# Antibody Fv variants against a bacterial DUF3768 protein

The target was a bacterial protein containing a DUF3768 domain.

Target sequence: MLTTHNPAKIAALNDAARKSFSGCRVYMTPGVQALYQTQAIAARVQAYDDFNQRNDPYGEHDFGSFEFCGETIFWKIEYYDLDFQMHSLDPSDPDITARVLTIMLGHEY

Starting Fv: VH: EVQLVESGAEVKKPGSSVKVSCKASGYTSNDYIDHWVRQAPGQGLEWMGGIQPILGLAYYAQKFQGRVTITADESTSTAYMELSSLRSEDTAVYYCARTENPLEFKMDVWGQGTTVTVSS VL: QSALTQPASVSGSLGQSVTISCTGTSSDVGRYNYVSWYQQHPGKAPNLMIYETNRASGVSNRFSGSKSGNTASLTISGLQAEDEADYYCSSDASLDTVVFGGGTKLTVL

In silico complex, binder last:
């Protein structure tokens, strides 16, 4: 069963979760942890605003990358159902969607 | 293998503040959540808030918003909970507890509890 | 407003089975993703027994967890005197808020 996709609403929900780290689970990979700069990296993820048609073609604001002290950092939001068994049926509906924000090194993606 | 050891019992007057410490020992990852849970005499467990130190992010239960401050010092492996404007109903045992994997919501390890008594 | 409802008490005879329920009461507060169960003997800190349907390390296979809809259940088979304790369920009512059920006192007859 297909649901209506609303990329502008999805981007707003993703921006809110990313900027606040509220309404999502946040995970940093062991590679990012080993940089010992995790709060600075987290702040850069929260402040990220470098979306364009090349790096965000569907307008969801669900992925980004930046350079930090010679390392490439990626972040990504994934959408699950509330039981974490499958993808959310409608990422624009926070009542049925659980968000996970993962912060990783570029080569860990 | 991880152990959490809390600071000693406190007796406080109404209107004052208390700061409880929770020191971790043993091997653990750097991405964990430390929680504070209290239990008034004869009552159930009540979550107060927690901290995910690698993010510098503390979370607070709505009931305690504005009265509780949760911090962590990763260099000493110690988390802190400070509760201000104490009242007699804040008399409780205060536990710290740890979620060792942020992707699994479970409190794997518990401190022994710190008894805080608020009396005039 | 309580997000997780447990019976105040349950009882069972030695060698029998007992089930303790834990039910979410609201989609906004009782958004029920993962449930963990804790056992607490008088004067002691709680101990993790079950998370989702998994037993914590060292927990007897007499303890099992299950989940159906908004209700999680802890089942203890082959009741022993040492099982007499308070039992709490816990869940992340949202992805950044934790709640405990009110607790259930188990009496072994």
């Amino acid at each position: 069963m297909l649901t209506t996709h609303n990329p502008a609403k999805i981007a707003a929900l993703n921006d809110a979760a990313r900027k606040s780290f509220s309404g999502c689970r946040v995970y940093m990979t062991p590679g990012v942890q080993a940089l010992y700069q995790t709060q600075a990296i987290a702040a850069r993820v929260q402040a990220y605003d470098d979306f364009n048609q090349r790096n965000d073609p569907y307008g969801e604001h669900d992925f980004g990358s930046f350079e930090f002290c010679g390392e490439t950092i990626f972040w990504k939001i994934e959408y699950y159902d509330l039981d974490f068994q499958m993808h959310s049926l409608d990422p624009s509906d926070p009542d049925i969607t659980a968000r996970v924000l993962t912060i990783m090194l570029g080569h860990e993606y | 293998e991880v152990q959490l050891v809390e600071s000693g019992a406190e007796v406080k007057k109404p209107g004052s503040s208390v700061k409880v410490s929770c020191k971790a020992s043993g091997y653990t990852s750097n991405d964990y959540i430390d929680h504070w849970v209290r239990q008034a005499p004869g009552q159930g467990l009540e979550w107060m808030g927690g901290i995910q130190p690698i993010l510098g992010l503390a979370y607070y239960a709505q009931k305690f918003q504005g009265r509780v401050t949760i911090t962590a010092d990763e260099s000493t492996s110690t988390a802190y909970m400070e509760l201000s404007s104490l009242r007699s109903e804040d008399t409780a045992v205060y536990y710290c507890a740890r979620t060792e994997n942020p992707l699994e919501f479970k409190m794997d390890v518990w401190g022994q509890g710190t008894t805080v008594t608020v009396s005039s | 407003q309580s997000a997780l409802t447990q019976p105040a008490s349950v009882s069972g005879s030695l060698g029998q089975s007992v089930t303790i329920s834990c039910t979410g009461t609201s989609s906004d507060v009782g958004r029920y993703n993962y449930v963990s169960w804790y056992q607490q003997h008088p004067g002691k800190a709680p101990n993790l027994m079950i998370y989702e349907t998994n037993r914590a390390s060292g927990v007897s296979n007499r303890f099992s967890g299950s989940k159906s809809g908004n209700t999680a259940s802890l089942t203890i088979s082959g009741l022993q005197a040492e099982d007499e304790a308070d039992y709490y369920c816990s869940s992340d009512a949202s992805l950044d808020t934790v709640v405990f059920g009110g607790g259930t006192k188990l009496t072994v007859l």

The site centred on a strand, Arg25 to Met28, flanked by the Phe21 loop, helical residues including Gln39, and a loop carrying Leu82 to Phe84. Binder residues are prefixed H: (heavy) or L: (light), target residues are unprefixed, and numbering is sequential along each chain. All structures and effects on binding were computed, not measured. Each trial edited the parent, the best design up to that point.

## Trial 1

Serine in place of L:Asp92 removed a CDR-L3 carboxylate that formed a salt bridge with Arg25. Computed against the parent, the edit was about flat for binding and was not kept. Serine only grazed Arg25, but a new backbone hydrogen bond between L:Asn33 and Leu82 may have compensated.

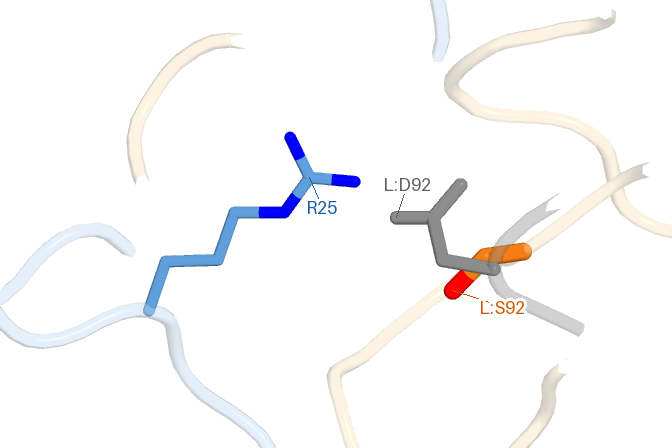
Serine in place of L:Asp92 beside Arg25, with the old side chain gray, the new one orange and target residues blue. Only one of the repeated predictions is pictured each time, with dashes for its possible hydrogen bonds; only those that persist from model to model count as bonds in the text.

## Trial 2

Glutamine went in place of H:Leu55, a CDR-H2 residue resting against Phe21 and Val26. This yielded a binder predicted to grip far less firmly than the parent. It could not be placed reliably, and a polar amide probably suited this hydrophobic patch poorly.

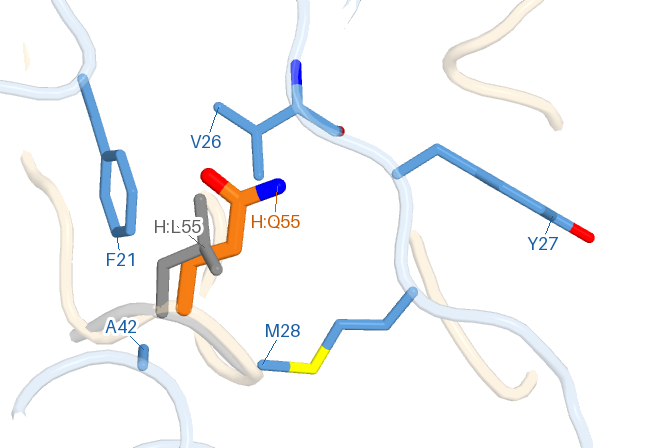
Glutamine in place of H:Leu55, overlaid on the parent's pose, with Phe21, Val26 and Met28.

## Trial 3

Histidine in place of L:Asn33 came with proline in place of L:Leu95. The asparagine had touched Leu82, and the leucine Gly23, Cys24 and Arg25. The model expected binding to rise, and this variant became the parent. Histidine reached Leu82 and Ala98, proline merely brushed Ser22 and Gly23, and L:Arg31 gained contact with Asp95. Broader CDR-L1 packing or a stiffer CDR-L3 could have been responsible.

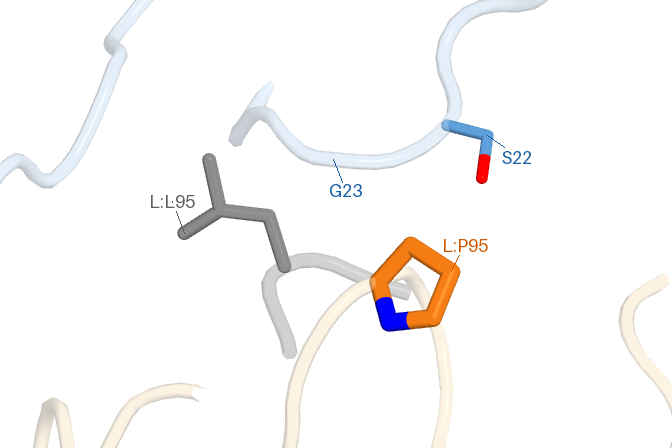
Proline in place of L:Leu95 near Ser22 and Gly23, with the earlier binder overlaid on the variant's pose.

## Trial 4

Glycines went in place of L:Arg31 and L:Asp96. The arginine had lain against Leu82 and Asp95 and hydrogen-bonded to the Pro94 backbone, while the aspartate had bonded to Ser22. Predicted affinity dropped sharply. No dependable pose emerged, but lost side-chain contacts and looser loops were both plausible causes.

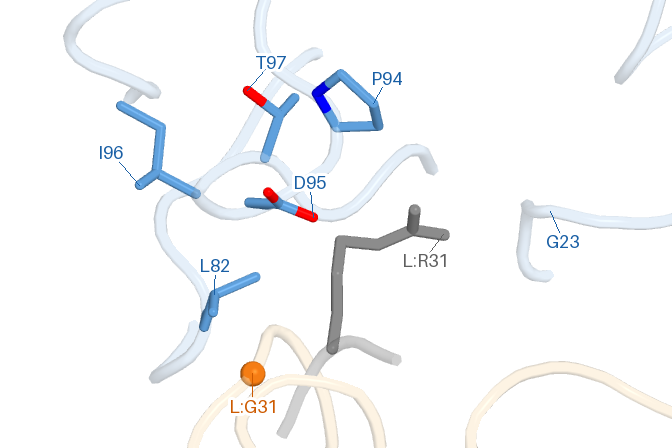
Glycine in place of L:Arg31, with Leu82, Pro94 and Asp95.

## Trial 5

Asparagine went in place of H:Gly56, which scarcely reached Gln39 from CDR-H2. The modelled consequence was that binding worsened. Asparagine did settle against Gln39, so the contacts did not explain the loss.

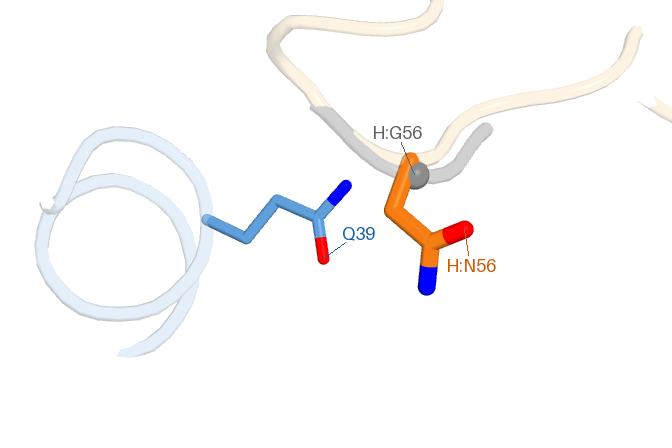
Asparagine in place of H:Gly56 beside Gln39.

## Trial 6

Arginine in place of L:Tyr34 removed a CDR-L1 ring lying against Arg25 and Phe84. The variant was expected to bind less tightly than the parent. Arginine still touched Phe84 but brought a positive charge close to Arg25, suggesting repulsion. L:Arg31 also lost its packing against Asp95.

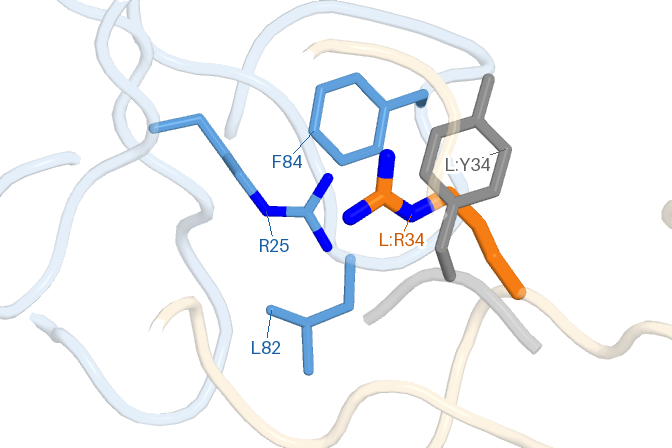
Arginine in place of L:Tyr34, with Arg25, Leu82 and Phe84.

## Trial 7

Asparagine went in place of L:Arg31, which contacted Leu82, Pro94 and Asp95, and alanine in place of L:Pro95, which skimmed Ser22 and Gly23. Computed against the parent, the pair was negative for binding. Asparagine barely reached Asp95, and alanine made no lasting contact. Losing arginine's reach may have mattered, though proline's rigidity went too.

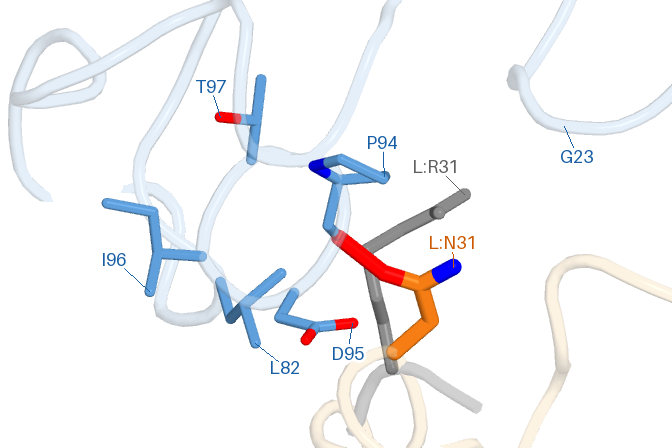
Asparagine in place of L:Arg31, with Leu82, Pro94 and Asp95.

## Trial 8

Glycine went in place of H:Ser29, which had no stable target contact, and valine in place of H:Tyr59, which hydrogen-bonded to the Phe21 backbone. The resulting binder was predicted to grip less firmly than the parent. Neither new residue engaged the target steadily. Valine's lack of a hydroxyl was a likely cost, although glycine might also have loosened CDR-H1.

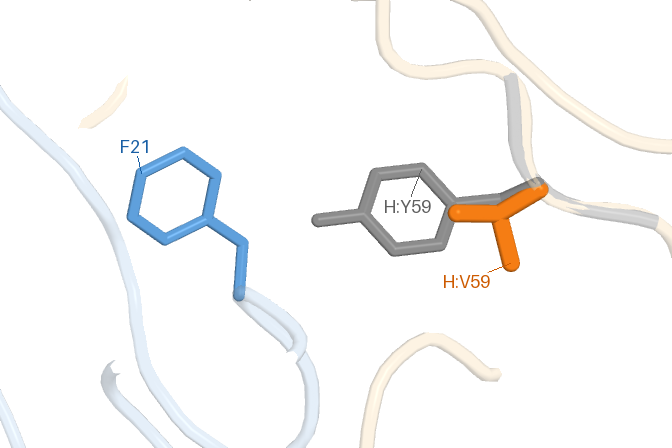
Valine in place of H:Tyr59 near Phe21.

## Trial 9

Isoleucine in place of H:Gln52 accompanied leucine in place of L:His33. The glutamine had hydrogen-bonded to the Val26 backbone, and the histidine had touched Leu82 and Ala98. The model expected binding to fall steeply and found no trustworthy pose. Isoleucine's side chain could not supply that hydrogen bond, a possible cause, but the edits were not separated.

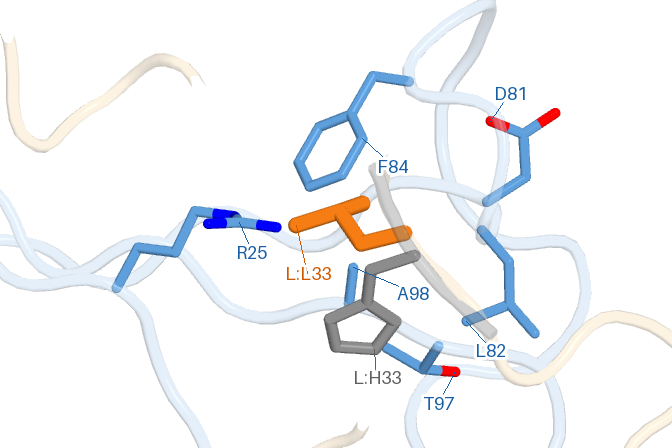
Leucine in place of L:His33, overlaid on the parent's pose, with Leu82, Phe84 and Ala98.

## Trial 10

Glycine went in place of H:Pro102, which lightly touched Arg25 to Tyr27, and glutamate in place of L:Asp92, the salt-bridge partner of Arg25. Predicted affinity went far down.

Glutamate kept the bridge, and glycine grazed Arg25 and Tyr27. However, H:Asp31 lost its hydrogen bond to Met28, H:Leu103 its packing against Tyr27, and L:Lys67 its salt bridge with Asp83. New contacts joined H:Asn101 to Val26, L:Tyr32 to Leu82 and L:Asp96 to Gly23. A more flexible CDR-H3 or the longer acid may have shifted the interface unfavorably.

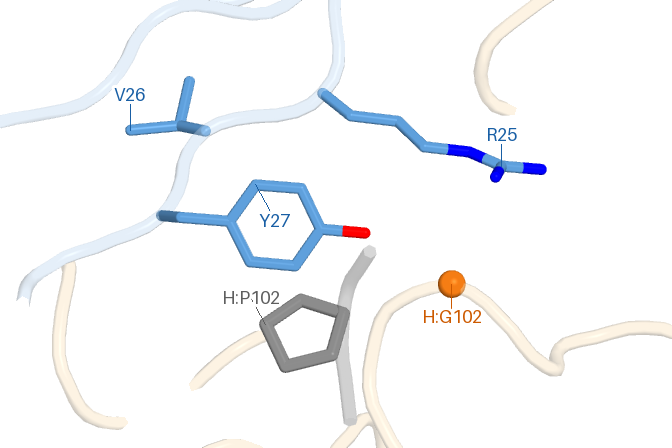
Glycine in place of H:Pro102, with Arg25, Val26 and Tyr27.

## Trial 11

Aspartate went in place of H:Gly56, which brushed Gln39, and arginine in place of L:His33, which met Leu82 and Ala98. The computed consequence was weaker binding. Aspartate hardly touched Gln39 and arginine kept only Leu82, while the H:Asn30 backbone gained a hydrogen bond to Gln33. The lost Ala98 contact or either new charge could have been to blame.

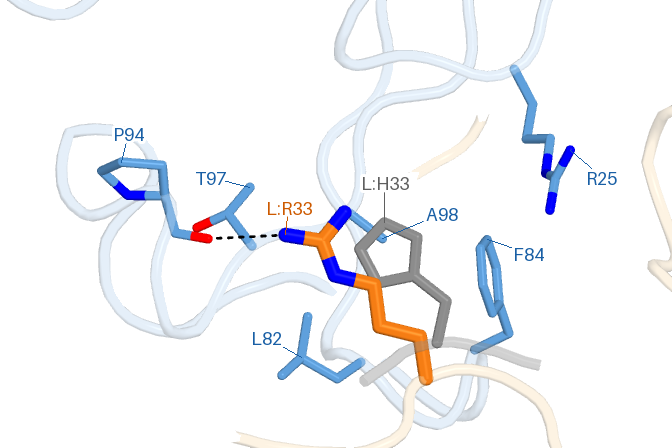
Arginine in place of L:His33, with Arg25, Leu82 and Ala98.

## Trial 12

Methionine went in place of H:Leu55, on the Phe21 and Val26 patch, and valine in place of L:Arg31, which spanned Leu82, Pro94 and Asp95. The variant was expected to bind far less tightly than the parent. Its pose was uncertain. Methionine may have fitted the patch poorly, or valine may have been too short to stand in for arginine.

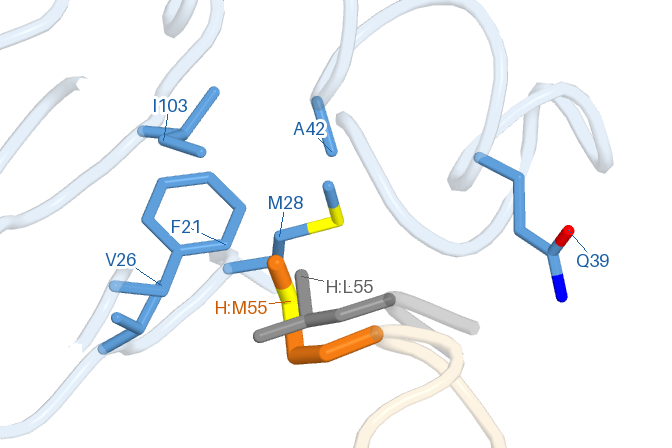
Methionine in place of H:Leu55, with Phe21, Val26 and Met28.

## Trial 13

Lysine went in place of H:Leu57, which leaned on Phe21 from CDR-H2. Computed against the parent, the edit was positive for binding and was carried forward. Lysine retained the Phe21 contact and added a hydrogen bond to the Ser20 backbone. Its hydrocarbon stem apparently did leucine's job while its amine reached a polar partner.

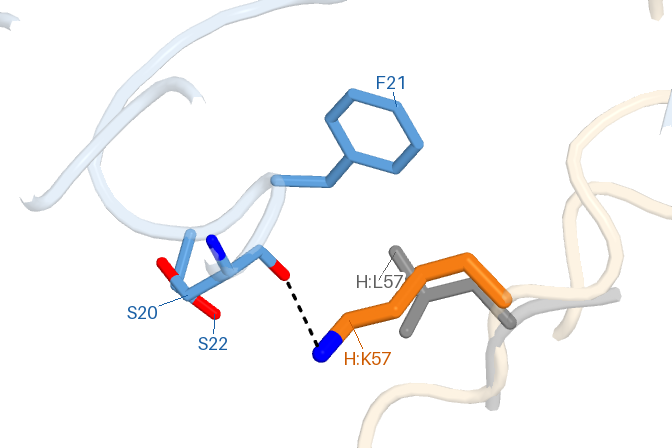
Lysine in place of H:Leu57, with Ser20, Phe21 and Ser22.

## Trial 14

Arginine in place of L:Tyr34, the ring against Arg25 and Phe84, was tried on the updated parent. It yielded a binder predicted to grip less firmly. Arginine again touched Phe84 and sat near Arg25, consistent with repulsion. H:Lys57 gained a hydrogen bond to Ser22 as L:Asp96 lost its own, and H:Leu55 slipped off Met28.

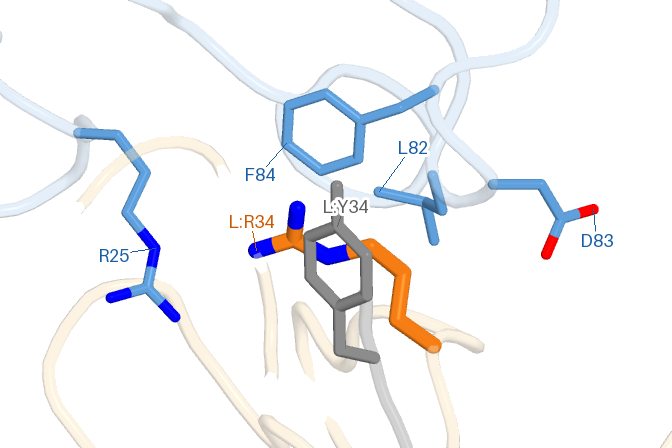
Arginine in place of L:Tyr34, with Arg25, Asp83 and Phe84.

## Trial 15

Asparagine in place of H:Gly56, which just reached Gln39, was paired with serine in place of L:Thr97, a CDR-L3 residue without steady target contact. The model expected binding to rise, and both edits were kept.

Asparagine packed against Gln39, serine stayed uninvolved, H:Lys57 gained a hydrogen bond to Ser22, and H:Leu55 lost contact with Met28. Since this asparagine alone had been unfavorable in trial 5, the gain may have depended on the neighboring lysine or on an indirect effect of the serine.

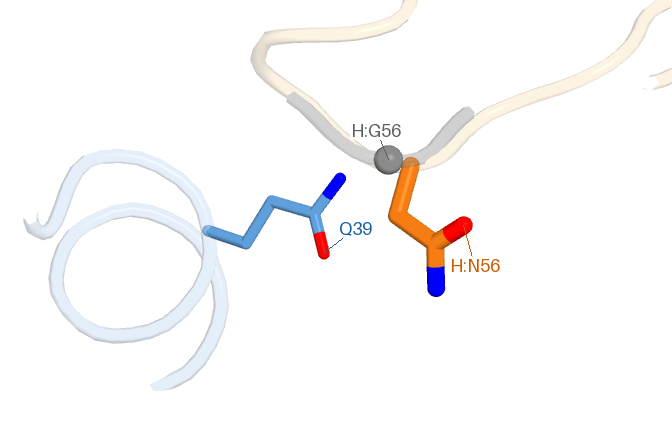
Asparagine in place of H:Gly56, shown with Gln39.

## Trial 16

Threonine went in place of H:Asp31, which hydrogen-bonded to the Met28 backbone, and tryptophan in place of H:Phe105, which lay against Arg25 and Phe84. Predicted affinity went down.

Threonine only skimmed Met28 and Gln33, and tryptophan kept just Arg25. H:Tyr59 also lost its bond to Phe21. These losses apparently outweighed new Arg25 contacts from H:Leu103, L:Ser94 and L:Pro95, and relief of the like-charge pairing between L:Glu52 and Asp83.

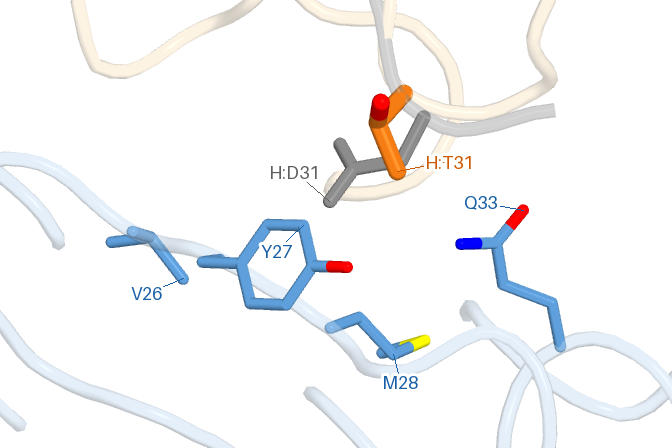
Threonine in place of H:Asp31, with Tyr27, Met28 and Gln33.

## The best design

The trial 15 variant ranked highest, with predicted binding far better than that of the starting Fv. It carried H:Asn56, H:Lys57, L:His33, L:Pro95 and L:Ser97.

Final Fv: VH: EVQLVESGAEVKKPGSSVKVSCKASGYTSNDYIDHWVRQAPGQGLEWMGGIQPILNKAYYAQKFQGRVTITADESTSTAYMELSSLRSEDTAVYYCARTENPLEFKMDVWGQGTTVTVSS VL: QSALTQPASVSGSLGQSVTISCTGTSSDVGRYHYVSWYQQHPGKAPNLMIYETNRASGVSNRFSGSKSGNTASLTISGLQAEDEADYYCSSDASPDSVVFGGGTKLTVL

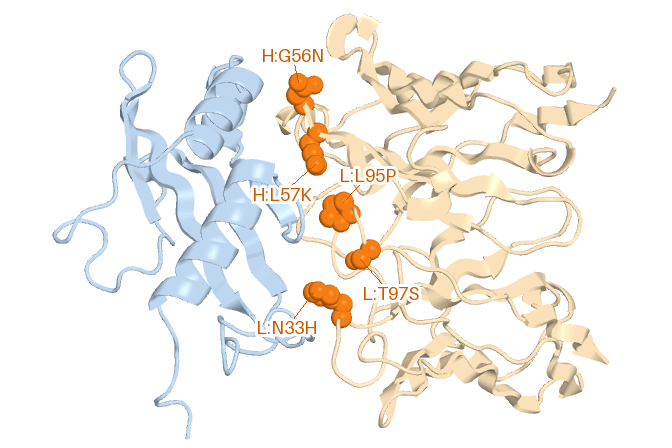
The whole final complex, with the target pale blue, the binder pale orange and side chains differing from the start as orange spheres.

## What the target wanted

Around Phe21 and Val26, the predictions favored hydrophobic H:Leu55, with H:Lys57 nearby combining packing and hydrogen bonding. They also favored keeping polar side chains that bonded to target backbone: H:Asp31, H:Gln52 and H:Tyr59. Near Leu82, the preferred designs had long L:Arg31 and the ring of L:His33. Evidence for these last five positions came only from paired edits.

Arg25 was best accommodated by uncharged aromatic neighbors, L:Tyr34 and, less certainly, H:Phe105, whereas its salt bridge with L:Asp92 appeared dispensable. H:Asn56 against Gln39 was favored only in combination.

The predictions argued against a positive charge beside Arg25, a polar side chain in place of H:Leu55 and, more tentatively, glycine in loop positions that supplied contacts or rigidity.